His68 stands out on this face of NHP2-like protein 1: a polar ring, able both to pack and to hydrogen-bond, set among the hydrophobic Ile65, Leu67, Leu71 and Leu72. The target's Asn40, Thr43, Lys44 and Asn47 form a neighbouring helical patch.

Target sequence: MTEPEVNPKAYPLADATLTKTILDLVQQASNYKQLRKGANEATKTLNRGISEFIVMAADAEPLEIILHLPLLCEDKNVPYVFVRSKQALGRACGVSRPVIATSVTIKEGSQLKPQIQSVQMAIERLLV

The starting design is a 63-residue minibinder that meets this surface mainly with its first and third helices.

Starting sequence: GERRRQAEKASRILRRLLELFEADREEARRLADRAVEEAGPEEDEADIIIRYQAEMLEIIRRQ

Here is the predicted structure of the unmutated complex.
């Protein structure tokens, strides 16, 4: 049994350890009202300049529907990363449906700031 | 002005994505041009990208 191949355009892809850290943080961001769910909502947060980082699902079908997000993130200097599973991302968001993109948003005085900064640094190391 | 700058940014994103997928050059040019020309006065970069997403995907699919 081998793991399914990931579309190479789903770059960068978080490994299993980083994925767990990201998904735990996404769940906390949802609880603190610092999360927007969906590709359109994520796009809006990037344009408004209120995104800390973007998480996408590598198994979105078609993947093309979210690939404007990496390009926008590069233009806006926002970290972005793929996780393997839209089902896992949906569960982290607290919904019973798959989620293909999320945005963790800026909140002044957030208790999550240290964890957000740690994830941002980890994502940036993937892009080296 | 500002509306035109937002439309031009959106157009650049749409064109870069179509080029990544090696879409037909003439169709990509027409989409990018329409994104600038048809931008509404209150549409920002995100609004324009979202508006043209379905057509962009059709162009990609036709390759």
């Amino acid at each position: 049994m081998t793991e399914p191949e990931v579309n190479p355009k789903a770059y960068p892809l978080a490994d299993a350890t980083l994925t767990k850290t990201i998904l735990d943080l996404v769940q906390q961001a949802s609880n603190y009202k610092q999360l927007r769910k969906g590709a359109n909502e994520a796009t809006k947060t990037l344009n408004r300049g209120i995104s800390e980082f973007i998480v996408m699902a590598a198994d979105a079908e078609p993947l093309e529907i979210i690939l404007h997000l990496p390009l926008l993130c590069e233009d806006k200097n926002v970290p972005y990363v793929f996780v393997r599973s839209k089902q896992a991302l949906g569960r982290a968001c607290g919904v019973s449906r798959p989620v293909i993109a999320t945005s963790v948003t800026i909140k002044e005085g957030s208790q999550l700031k240290p964890q957000i900064q740690s994830v941002q640094m980890a994502i940036e190391r993937l892009l080296v | 002005g500002e509306r035109r700058r937002q439309a031009e940014k959106a157009s650049r994103i749409l064109r870069r994505l179509l080029e990544l997928f090696e879409a037909d050059r003439e169709e990509a040019r027409r989409l990018a041009d329409r994104a600038v020309e048809e931008a509404g006065p209150e549409e920002d970069e995100a609004d324009i990208i979202i508006r043209y997403q379905a057509e962009m995907l059709e162009i990609i699919r036709r390759q």

Every structure and binding outcome here comes from computational prediction, with nothing measured in an assay. Each variant is compared with the template, the best design so far, and all substitutions are in the binder.

## Asp44 and Ile50

What happens when D44N and I50V come together?

Prediction: A large loss, with no reliable binding pose. In the template, Asp44 hydrogen-bonds to the target's Asn47, while Ile50 rests against its Asn40 and Thr43. One substitution removes a charge and the other a methyl group; either could be responsible.

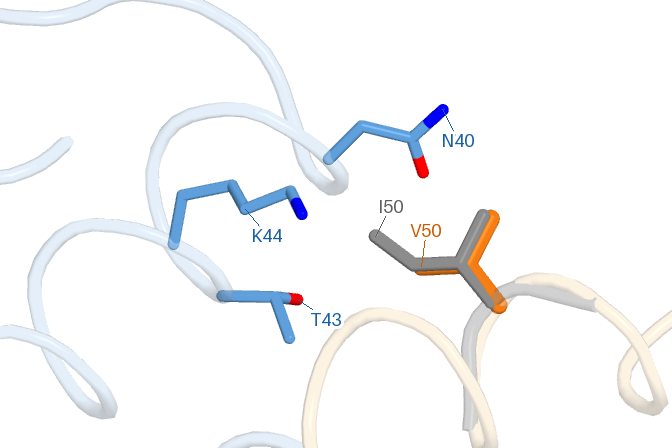
I50V, overlaid on the template's pose near target Asn40, Thr43 and Lys44, with the old side chain gray, the new one orange and target residues blue. The close-ups each come from a single predicted structure, whose polar contacts are dashed; the discussion ignores those that don't recur across predictions.

## Arg16 and Ile50

How does R16I fare alongside I50H?

Prediction: The loss is large, and the binder's placement becomes uncertain. Isoleucine cannot reproduce Arg16's salt bridge to target Asp75, and histidine puts a polar ring where Ile50 packs. Their effects cannot be separated here.

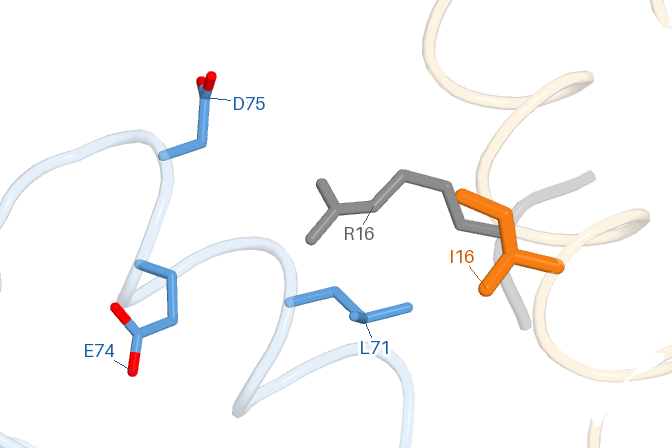
R16I beside target Leu71, Glu74 and Asp75.

## Arg16 alone

And R16I by itself?

Prediction: Again a large loss, without a dependable pose, so this substitution suffices. Arg16 lays its long chain on target Leu71 and offers its charged tip to Asp75. Hydrophobic character alone apparently cannot replace that combination.

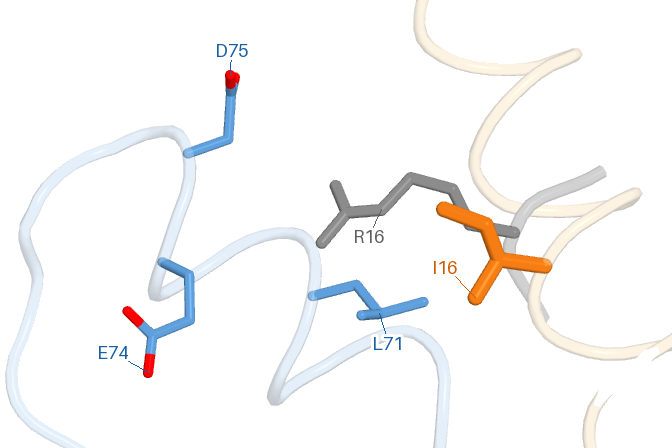
R16I with target Leu71, Glu74 and Asp75.

## Ile50 alone

What does I50L, a swap between isomers, do?

Prediction: A plain loss. Leucine still touches target Asn40 but gives up Thr43, suggesting that the position of the branch matters. The binder's Lys9 also ends up near the target's Lys76, a potentially repulsive pairing.

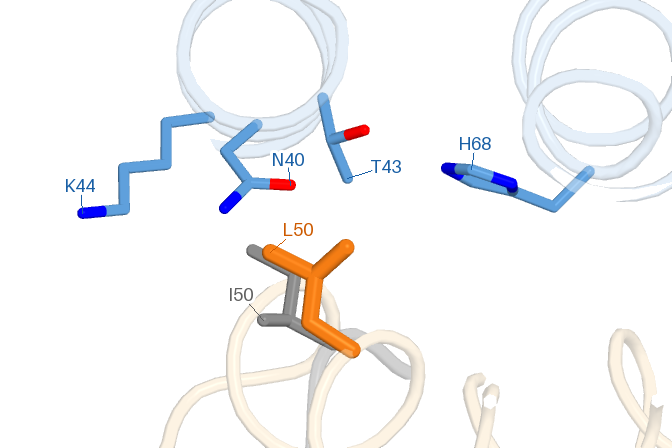
I50L among target Asn40, Thr43, Lys44 and His68.

## Alanine at 16

Where does R16A leave the design?

Prediction: With a large loss and no trustworthy pose. Alanine has neither the length to cover target Leu71 nor a charge for Asp75. Together with the isoleucine result, this points to a need for arginine's reach, its charge or both.

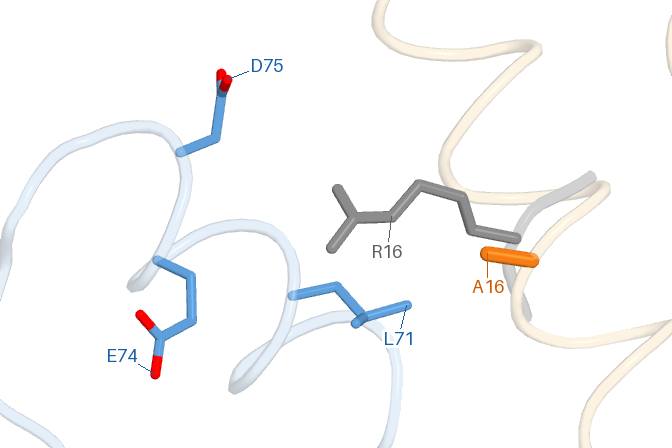
R16A near target Leu71, Glu74 and Asp75.

## Arginine at 53

What follows from Q53R?

Prediction: A large loss, leaving the complex poorly defined. Gln53 hydrogen-bonds to the target's His68 and to the backbone of its Ile65. Glutamine's amide both donates and accepts hydrogen bonds, whereas the longer, charged arginine only donates and probably fits this spot badly.

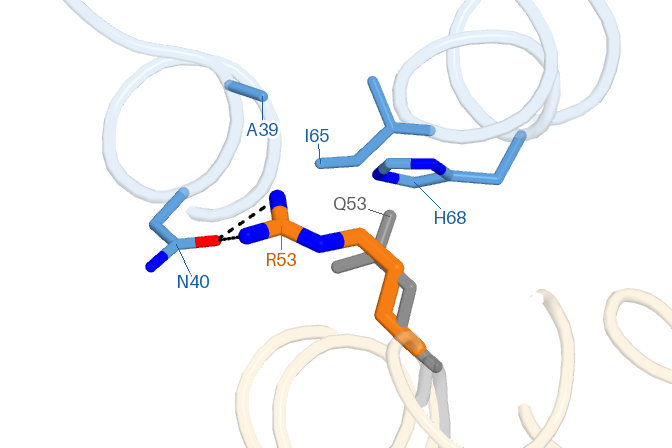
Q53R with target Ala39, Asn40, Ile65 and His68.

## Ile13 and Ala46

How do I13H and A46N perform as a pair?

Prediction: They bring a large loss, and no convincing pose emerges. Ile13 lies on the target's Leu71 and Leu72, a greasy surface for histidine. Ala46 sits against its Thr43, Lys44 and Asn47, where asparagine may be crowded. Either explanation is plausible.

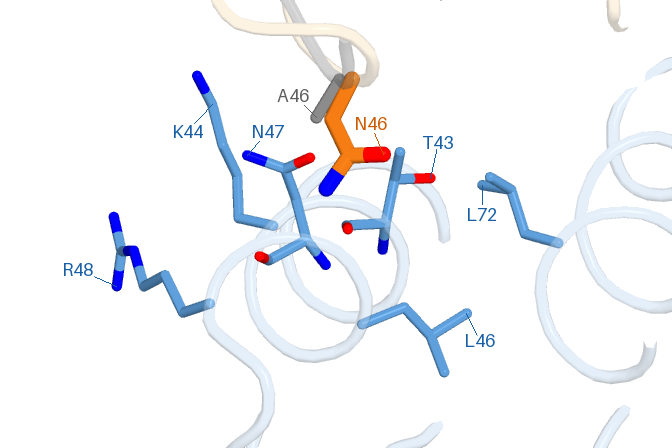
A46N, overlaid on the template's pose near target Thr43, Lys44 and Asn47.

## Leu17 and Glu45

What is the effect of L17V with E45L?

Prediction: A large loss, with the docking left in doubt. Leu17 contacts target Leu67, His68 and Leu71, and valine shortens its reach. Leucine at 45 cannot keep glutamate's salt bridge to target Lys76. This variant cannot apportion the loss.

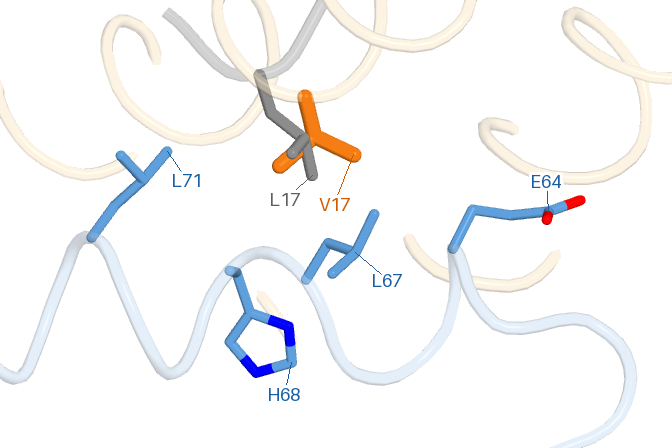
L17V facing target Glu64, Leu67, His68 and Leu71.

## Aspartate at 53

How does Q53D compare with the template?

Prediction: It takes a large loss and has no credible pose. Aspartate is shorter than glutamine and normally only accepts hydrogen bonds, so it probably cannot bridge target His68 and the Ile65 backbone. With both charges faring badly, a neutral amide seems the better match.

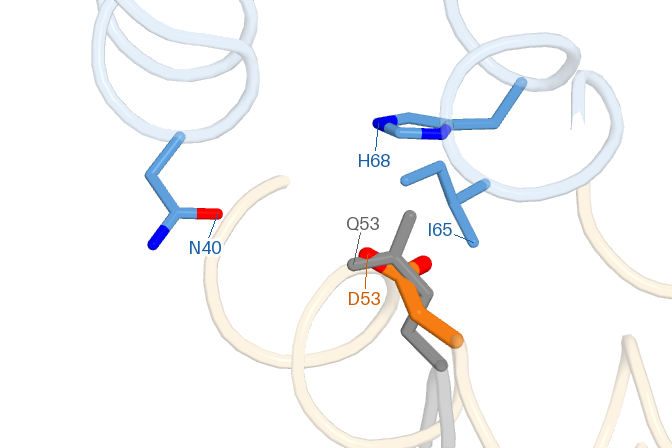
Q53D near target Asn40, Ile65 and His68.

## Proline at 46

What comes of A46P?

Prediction: Another large loss, with no settled placement. Proline's ring may crowd target Thr43, Lys44 and Asn47, where alanine's methyl fits, or alter the backbone near the start of the binder's third helix.

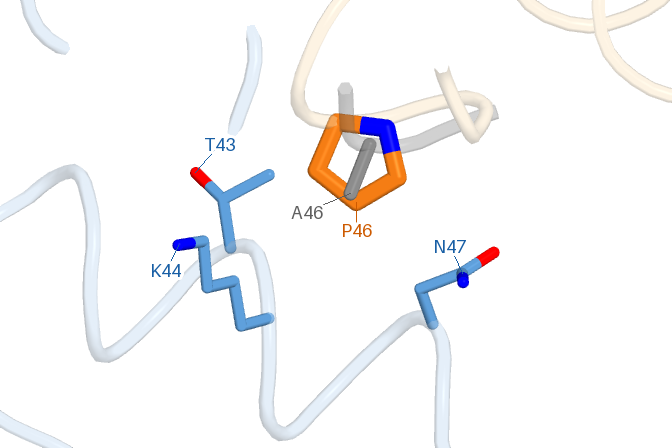
A46P against target Thr43, Lys44 and Asn47.

## Phe21 and Asp47

What about F21A combined with D47N?

Prediction: The variant suffers a large loss and lacks a reliable pose. Phe21 spreads over target Lys9, Glu64 and Leu67, while the binder's Asp47 has no persistent target contact. Removing the ring is the likelier cause, though it is not tested alone.

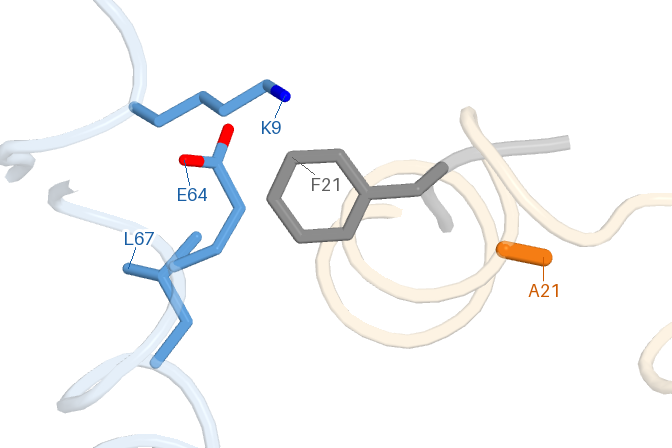
F21A beside target Lys9, Glu64 and Leu67.

## Methionine at 20

What does L20M change?

Prediction: A gain, making this the new template. Leu20 touches only the target's Lys9; methionine keeps that contact and adds Leu71. Its longer, flexible chain probably reaches hydrophobic surface that the branched leucine misses.

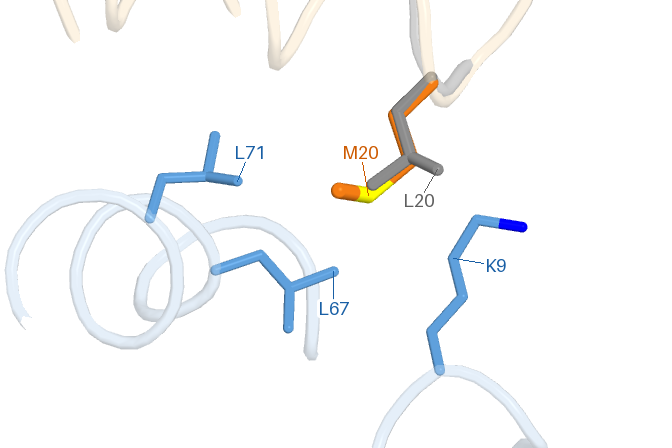
L20M with target Lys9, Leu67 and Leu71.

## Valine at 17

How does L17V do on the Met20 template?

Prediction: It yields a gain and is carried forward. Valine retains target Leu67 and His68 but lets go of Leu71, while Met20 picks up Leu67. The smaller residue may give methionine room to settle. This casts suspicion on E45L in the earlier pair, although that variant also lacked Met20.

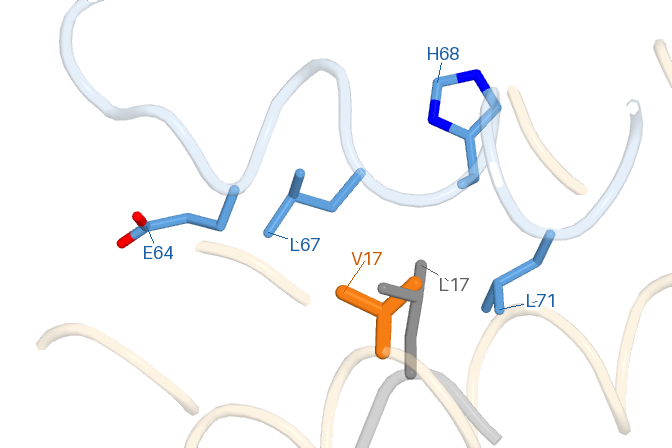
L17V near target Glu64, Leu67, His68 and Leu71.

## Arg29 and Ala54

What results from R29E plus A54P?

Prediction: A gain, and both join the template. Neither position, in the binder's second and third helices respectively, touches the target consistently before or after. The contacts do not explain this result, and neither substitution can be credited alone.

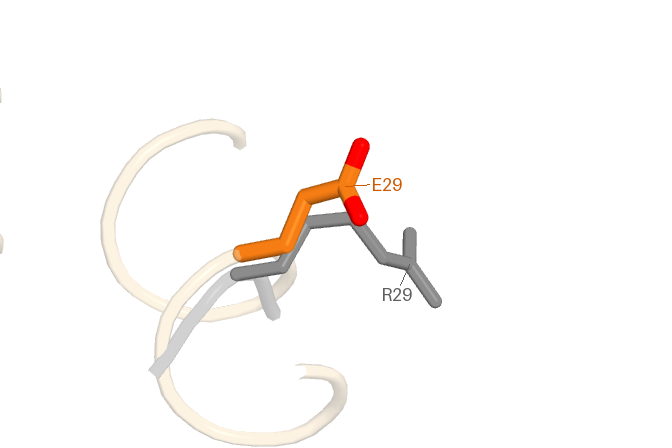
R29E, with no target residue close enough to draw.

## Glutamine at 46

How does the template respond to A46Q?

Prediction: With a large loss and an unresolved pose. Ala46 now nestles against target Thr43 and Asn47. Glutamine could in principle hydrogen-bond there, but like asparagine and proline it is bigger than alanine, so space looks like the constraint.

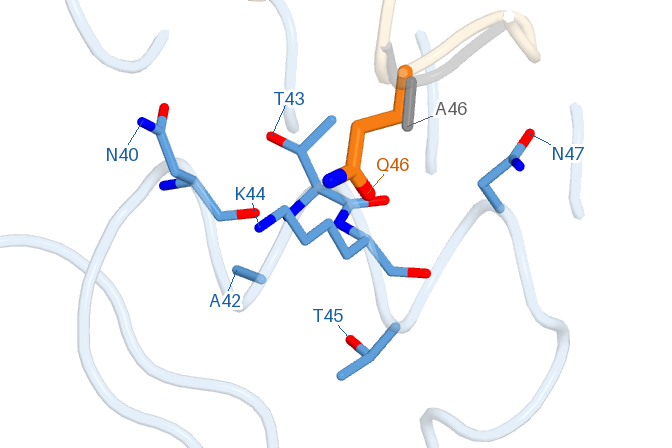
A46Q, overlaid on the template's pose near target Thr43, Lys44 and Asn47.

## Positions 44 and 50

What do D44E and I50V do together?

Prediction: They cause a large loss, with no firm pose. Glutamate keeps Asp44's charge but may overshoot target Asn47. Valine trims Ile50, which now lies against target Asn40 and Lys44. Both variants containing I50V lose heavily, but each also alters Asp44, so the cause stays open.

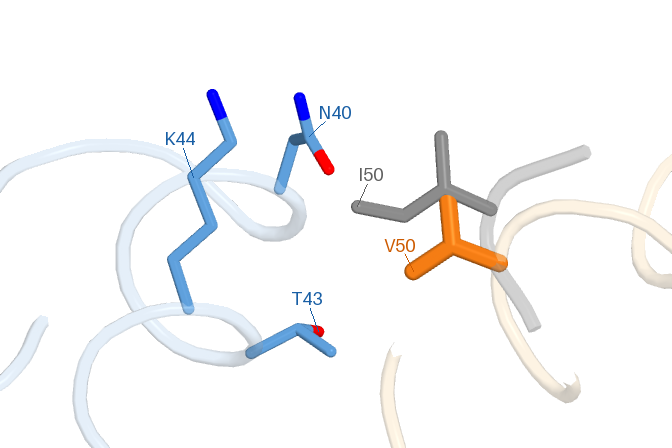
I50V beside target Asn40, Thr43 and Lys44.

## What the target wants

The best design carries L17V, L20M, R29E and A54P, a large predicted gain over the start, with a confidently modelled interface.

Final sequence: GERRRQAEKASRILRRVLEMFEADREEAERLADRAVEEAGPEEDEADIIIRYQPEMLEIIRRQ

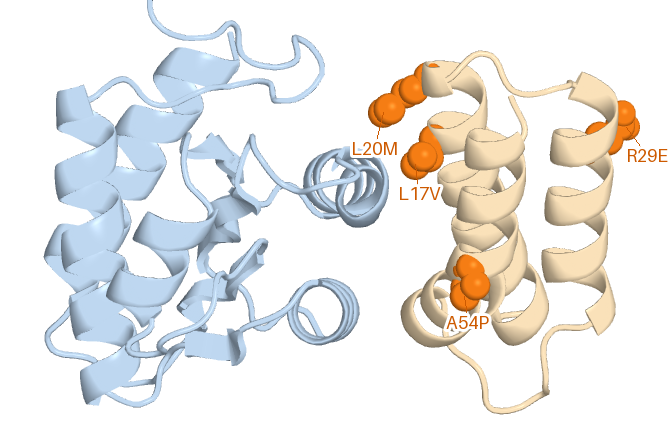
The final complex, with the target pale blue, the binder pale orange and side chains that differ from the start as orange spheres.

The predictions favor hydrophobic cover over the target's Leu67, His68, Leu71 and Leu72, supplied by the binder's Ile13, Val17, Met20, Phe21 and Ile49. A flexible methionine at 20 does well, with a compact valine beside it. The binder's Leu57 and Ile60, never varied, extend the cover toward target Glu64.

They also favor a neutral glutamine at binder position 53 for target His68 and the Ile65 backbone, a small alanine at 46, and isoleucine over leucine at 50. Arginine is preferred at 16, though in the final model it only packs on target Leu71, while the binder's Arg12 pairs with Asp75. Keeping Asp44 for target Asn47 and Glu45 for target Lys76 looks prudent, on evidence from paired substitutions only.

The changes to avoid, by these predictions, are added bulk at 46, a charge at 53, a short hydrophobic residue at 16 and, less certainly, removal of the ring at 21.